The surface this antibody covers on ubiquitin-related modifier 1 homolog 1, from Brassicaceae, spans a hydrophobic stretch of sheet, helices edged with charged residues, and the C-terminal tail. Every structure here is a computed model of the pair, and every binding outcome is a prediction, not a measurement.

Target sequence: MQLTLEFGGGLELLCDSEKIHKVNVDLPNGADSDDFTMKHLLSWVRTNLIKERPEMFMKGDTVRPGVLVLVNDCDWELSGQLDTVIEDKDVVVFISTLHGG

Starting antibody Fv: VH: QVQLVQSGAEVKKPGASVKVSCKGSGYNIAEYFTHWVRQAPGQRLEWIGEILHKYGVTYYNQKFKGRVTLTVDISASTAYMELSSLRSEDTAVYYCARNDVDYYLLIELAVWGQGTLVTVSS VL: DVVMTQSPLSLPVTPGEPASISCRSSQSLDDEDGGTDLNWYLQKPGQSPQLLIYGVSNRFSGVPDRFSGSGSGTDFTLKISRVEAEDVGVYYCMQAQSGTITFGQGTKVEIK

HC and LC mark the binder's heavy and light chains, each numbered sequentially, and residues without a chain label belong to the target. At the start, the second HC loop lies over L68, L70, V93 and I95 of the sheet, while the third reaches the helices around L13 and M56. Both chains meet the tail at L98 and H99.

The first candidate combines HC E31Q, HC Y32R, HC Y104T and LC G99K. HC E31 forms a salt bridge with K19, which HC Y32 grazes. HC Y104 rests against L13, L14, E52 and R53, hydrogen bonding to E52 and the L13 backbone, and LC G99 makes a backbone hydrogen bond to H99. The candidate comes out far behind in the prediction. It has no reliable placement on the target, so the loss cannot be traced to one contact.

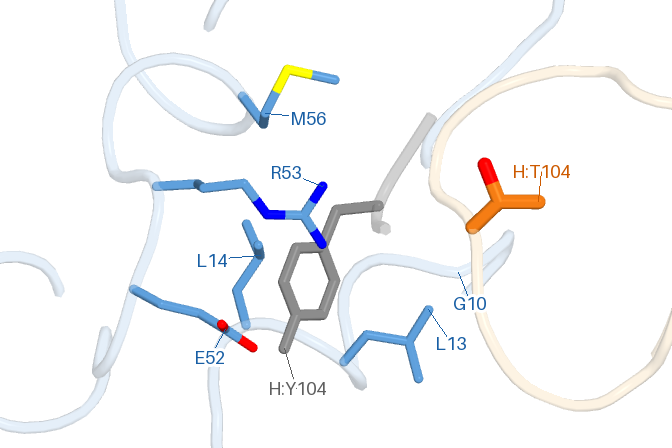
HC Y104T near L13, L14, E52 and R53, with the old side chain gray, the new one orange and target residues blue. Here and below, any dashes link polar atoms that lie close in one sampled model; a bond that most other predictions lack is treated as absent in the text.

Next come HC Y32N, HC L52G, HC Y103F and HC Y104N. Besides the two tyrosines already described, these alter HC L52, which leans on I95, and HC Y103, which has a backbone hydrogen bond to R53. The prediction puts this far behind the start. No dependable complex emerges, and stripping hydrophobic surface from two loops together may be responsible.

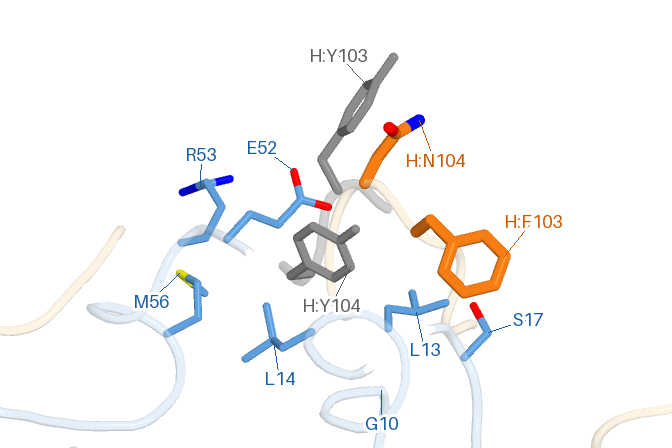
HC Y104N and HC Y103F, laid onto the earlier pose, near L13, E52 and R53.

Another candidate carries HC E31D, HC Y104G, HC E108L and LC A96G. The first two revisit the K19 and helix contacts, while HC E108 sits against L98 and LC A96 brushes it. It comes out about level, and the start is kept. HC D31 only grazes K19, HC G104 skims R53 and M56, and HC L108 has no steady contact, but HC I107 now meets L98. A large ring at HC 104 thus seems dispensable, at least in this company.

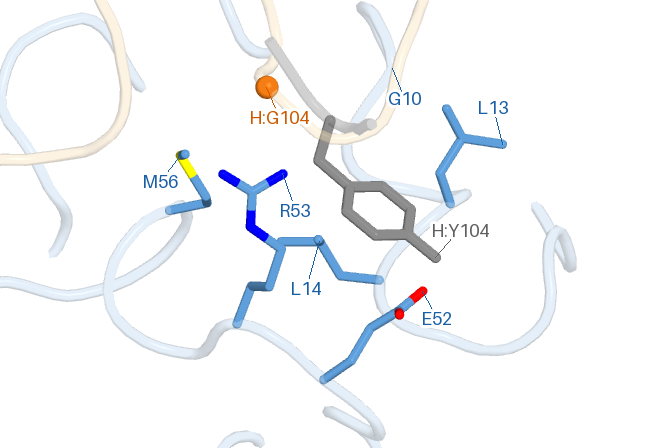
HC Y104G beside L13, E52, R53 and M56.

HC L105M is then joined by LC E32D, LC G34I and LC D37Q. HC L105 lies against M56, and none of the three LC residues steadily touches the target. This candidate comes out ahead in the prediction and becomes the best design so far, with all four edits carried forward. LC I34 now rests on R64, LC Q37 reaches L98, and HC K54 gains a salt bridge with E6. HC M105 only brushes M56, and LC D32 stays free. The gain plausibly comes from idle positions acquiring partners.

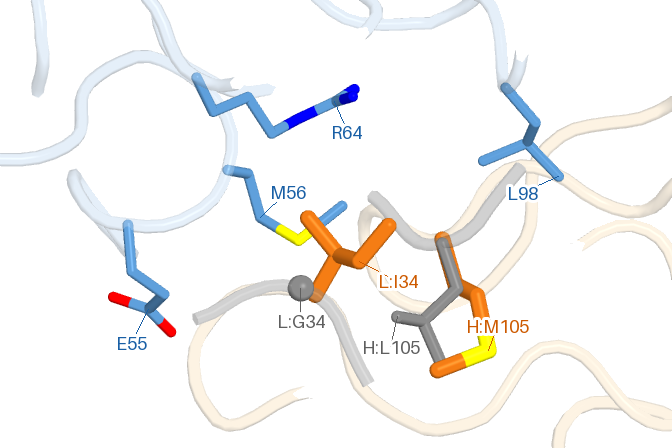
HC L105M and LC G34I with E55, M56, R64 and L98.

On that background, HC N99G and HC E108W accompany the reversions LC I34G and LC Q37D. HC N99 has no steady partner, LC I34 contacts R64, and HC E108 and LC Q37 both contact L98. The result falls behind. Although HC W108 covers T97 and L98, the reverted residues lose their packing and the bridge from HC K54 to E6 disappears. The tryptophan apparently cannot compensate.

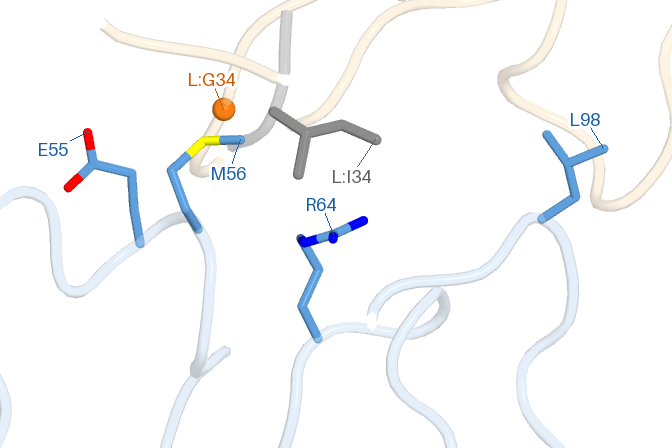
LC I34G near E55, M56 and R64.

The next set is HC L52Q, HC Y55I, LC D33E and LC Q97W. HC L52 touches I95, and HC Y55 spreads over L70, V93 and I95 while hydrogen bonding to E6. LC D33 pairs with K59, and LC Q97 skims L98. In the prediction, this lands far behind, without a trustworthy pose. A polar group on the hydrophobic sheet or a bulky one by the tail could be at fault, but neither is tested alone.

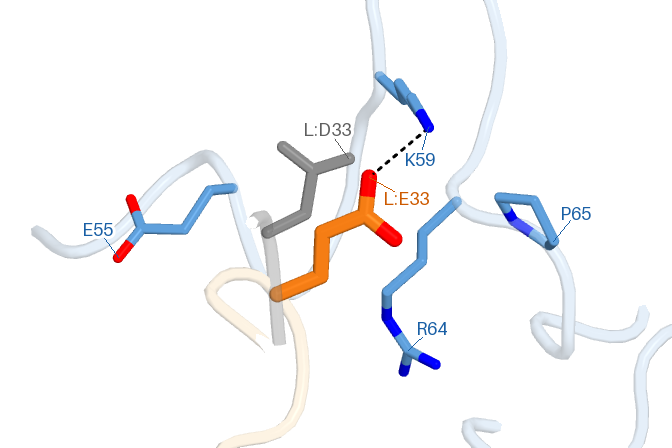
LC D33E among E55, K59, R64 and P65.

HC Y104N is now paired with LC G99H. In the best design so far, the tyrosine lies against L13, L14 and E52, and the glycine holds its backbone bond to H99. The pair comes out behind. HC N104 makes a backbone hydrogen bond to R53, while LC H99 merely brushes the target's H99 and G100. Losing the bond to the tail is a possible cause, since glycine permits backbone shapes and close approaches that other residues resist.

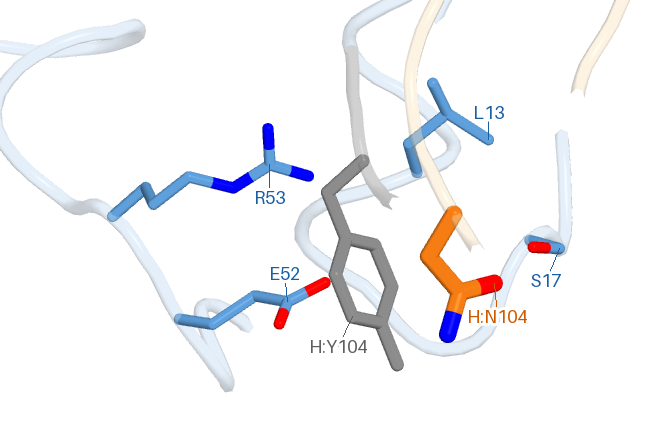
HC Y104N near L13, E52 and R53, with the old binder laid onto the new pose.

Consider HC Y59S with HC V101L. The tyrosine rests against H99, and the valine fits against G10 and L13. The prediction leaves this candidate far behind and cannot place it with confidence. Serine gives up a broad ring beside the tail, and leucine may crowd the backbone at G10, so either edit could contribute.

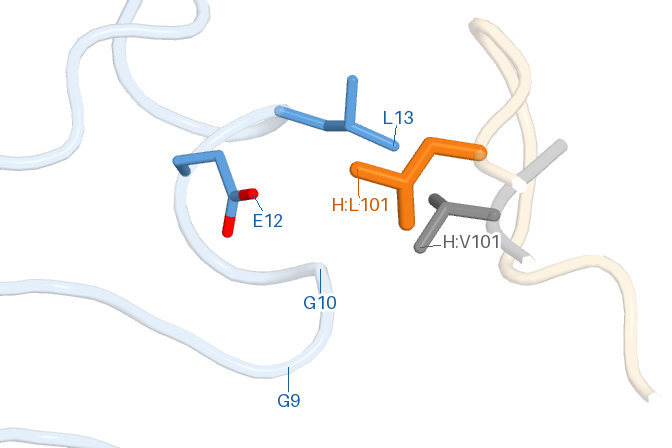
HC V101L beside G9, G10, E12 and L13.

LC A96G and LC G99S alter a light touch on L98 and the residue whose backbone bonds to H99. Together they come out behind. LC S99 keeps that bond and LC G96 grazes L98 and H99, so the contacts do not explain the drop.

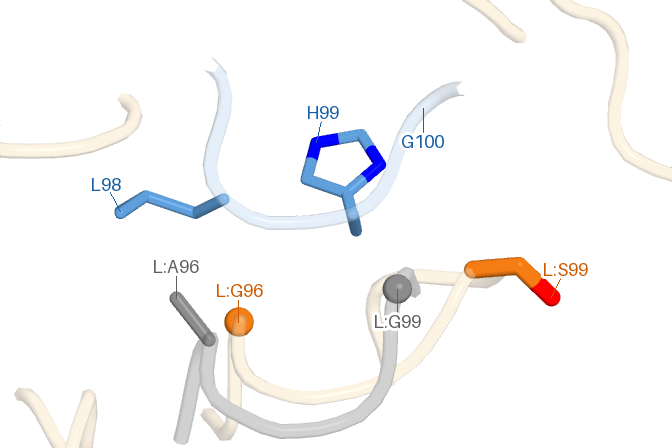
LC G99S and LC A96G along the target's L98, H99 and G100.

The reversions LC I34G and LC Q37D are now tried by themselves, replacing the residues that meet R64 and L98. This candidate also trails the best design so far. LC G34 only skims E55, M56 and R64, and LC D37 has no steady contact. The comparison supports LC I34 and LC Q37 as a pair, probably through their packing, without saying which matters more.

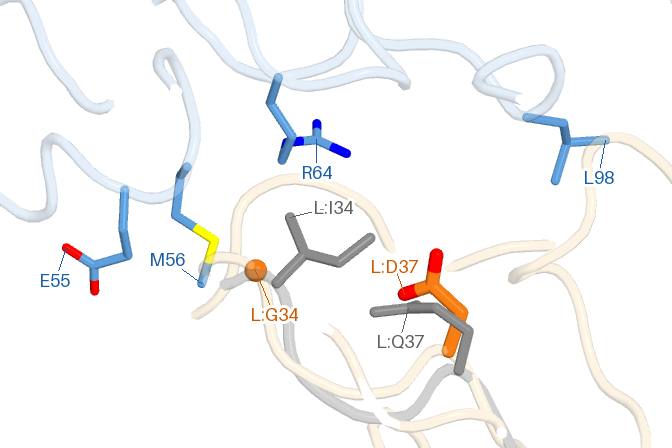
LC I34G and LC Q37D with E55, M56, R64 and L98.

HC Y103K and HC Y104N replace neighboring tyrosines, the first grazing R53 and the second lying on L13, L14 and E52. This candidate comes out far ahead in the prediction, and both edits enter the best design so far. HC N104 hydrogen bonds to E52 and the L13 backbone and adds a backbone bond to R53. HC K103 has no steady contact in this model, though its charge may suit the nearby E52. A compact amide seems to fit this polar rim, but HC Y104N also appears in two losing candidates, so the credit belongs to the combination.

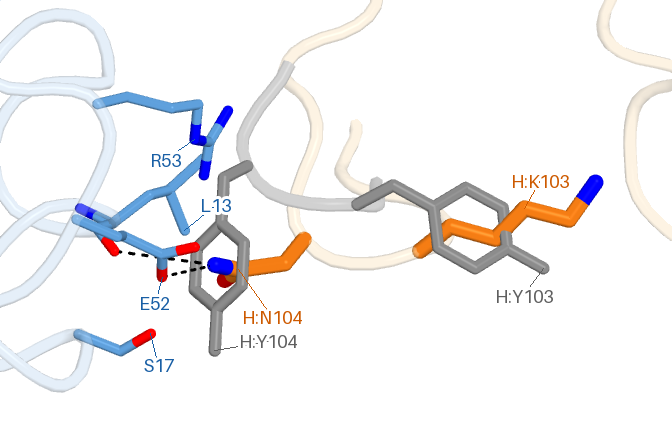
HC Y104N and HC Y103K near L13, E52 and R53, with the old binder laid onto the new pose.

From there, HC Y59D is combined with LC D33R. HC Y59 covers T97 and H99, while LC D33 forms a salt bridge with K59 and leans on R64. The pair drops far behind, with no convincing bound arrangement. Arginine would face two positive target side chains, and aspartate cannot replace the ring's surface, making both edits plausible causes.

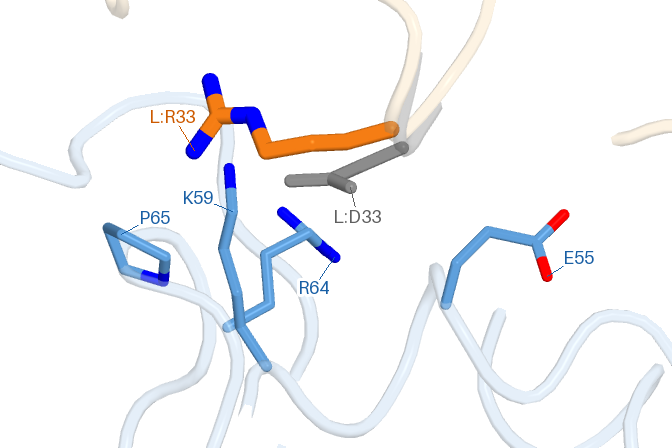
LC D33R, laid onto the earlier pose, near E55, K59 and R64.

HC E108I and LC Q97H change a glutamate lying against L98 and a glutamine that now lacks a steady partner. The prediction places this candidate ahead, making it the best design so far. Neither new side chain steadily touches the target, but HC M105 gains contact with L14 and LC I34 with M56. The benefit may be indirect, through loops settling differently or the removal of a charge beside a leucine.

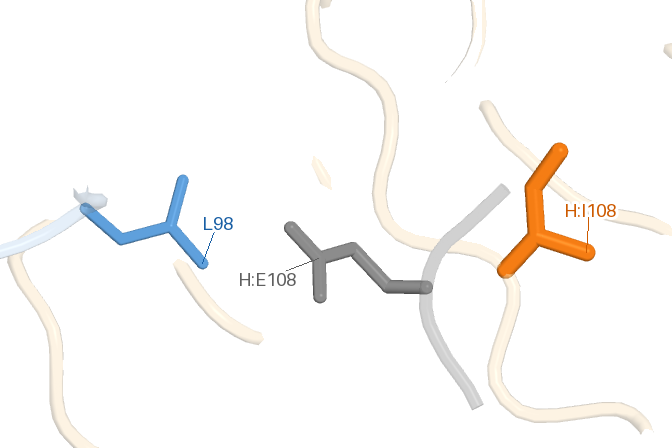
HC E108I near L98.

Next are HC Y55G and LC D32N. The tyrosine hydrogen bonds to E6 and lies across E6, L70, V93 and I95, whereas the aspartate just brushes K59. The candidate comes out roughly even and is not adopted. HC G55 only skims L70 and I95, and LC N32 still brushes K59. HC E31 trades its K19 salt bridge for simple packing, LC I34 leaves M56, and LC G99 loses its bond to H99, while HC K54 settles against E6. The contacts do not explain why so much loss costs so little.

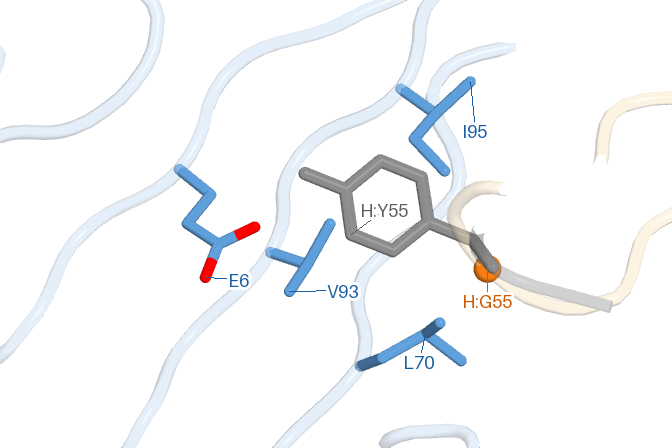
HC Y55G over E6, L70, V93 and I95.

HC Y59N and LC S98F both sit by the tail, where the tyrosine covers T97 and H99 and the serine grazes L98. They come out behind in the prediction. HC N59 scarcely reaches T97. LC F98 gains a backbone-to-backbone bond with H99, and new packing appears on I95 and L98, but HC E50 loses its bond to H99 and LC G99 loses bonds to both L98 and H99. The rearranged grip on the tail seems a poor exchange.

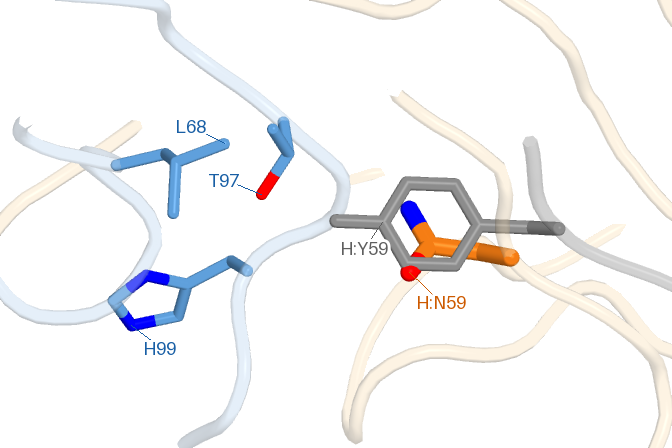
HC Y59N beside L68, T97 and H99.

Another candidate pairs HC K103G with LC D33K. In the best design so far, HC K103 now lies against L13 and E52 and forms a salt bridge with E52, while LC D33 touches R64 and bridges to K59. The prediction puts it far behind. HC G103 makes a backbone bond to R53, LC K33 lies against E55 and R64, and HC N104 picks up M56. Both salt bridges are gone, however, which is the likely cost.

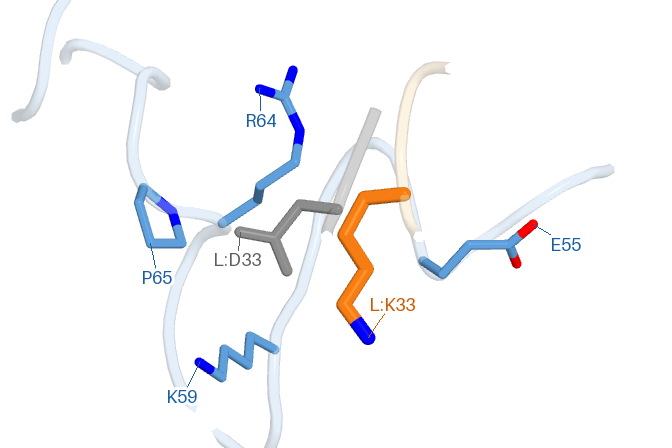
LC D33K among E55, K59, R64 and P65.

HC K103Y and HC M105L restore two starting residues, replacing the lysine paired with E52 and a methionine now nestled among G10, L11, L14 and M56. This candidate comes out far behind. HC Y103 contacts and hydrogen bonds to E52 and R53 but cannot form a salt bridge, and HC L105 reaches only G10 and M56. Charge pairing and methionine's flexible reach may both matter, and keeping HC N104 is not enough by itself.

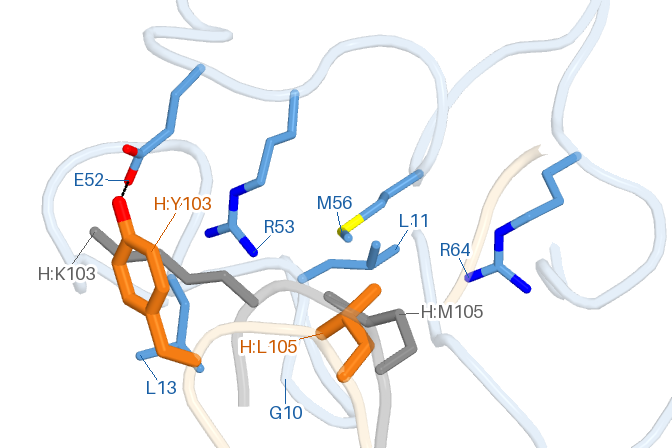
HC M105L and HC K103Y near G10, L11, E52, R53 and M56.

The best design overall carries HC Y103K, HC Y104N, HC L105M and HC E108I with LC E32D, LC G34I, LC D37Q and LC Q97H. It comes out far ahead of the start in the prediction, and its interface is modeled with confidence.

Final design: VH: QVQLVQSGAEVKKPGASVKVSCKGSGYNIAEYFTHWVRQAPGQRLEWIGEILHKYGVTYYNQKFKGRVTLTVDISASTAYMELSSLRSEDTAVYYCARNDVDKNMLIILAVWGQGTLVTVSS VL: DVVMTQSPLSLPVTPGEPASISCRSSQSLDDDDIGTQLNWYLQKPGQSPQLLIYGVSNRFSGVPDRFSGSGSGTDFTLKISRVEAEDVGVYYCMQAHSGTITFGQGTKVEIK

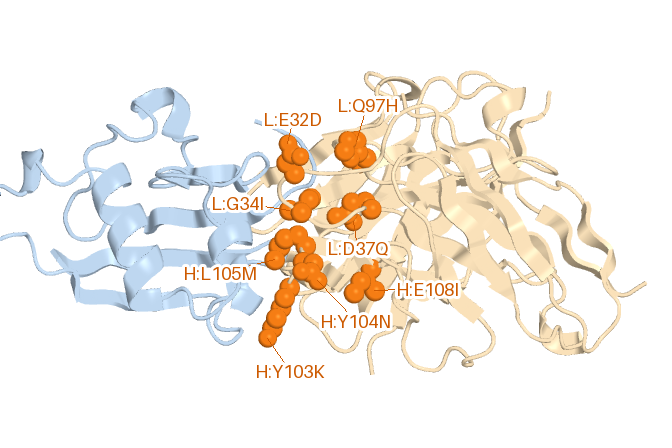
The whole final complex, with the target pale blue, the binder pale orange and side chains that differ from the start as orange spheres.

Around this target's helices, the predictions favor matched charges and flexible packing: a positive residue at HC 103 for E52, a small polar one at HC 104 for R53, and methionine at HC 105 among L11, L14 and M56. Nearby, they favor keeping compact HC V101 against G9 and G10, aspartate at LC 33 for K59, and a hydrophobic side chain at LC 34 against M56 and R64, accompanied by glutamine at LC 37.

At the tail, they favor an aromatic ring at HC 59 over T97 and H99, glycine at LC 99 for backbone hydrogen bonds, HC E50 as a partner for H99, and nonpolar neighbors for L98, namely HC I107 and LC A96. HC L52, HC Y55 and HC V57 cover the sheet, while HC K54 and HC E31 pair with E6 and K19, although the HC Y55 ring and the K19 bridge appear dispensable.

The edits to avoid, by these predictions, are a positive charge at LC 33, a small polar residue at HC 59 and an added side chain at LC 99. Every candidate containing one comes out behind, though always alongside other edits, so each preference remains an inference.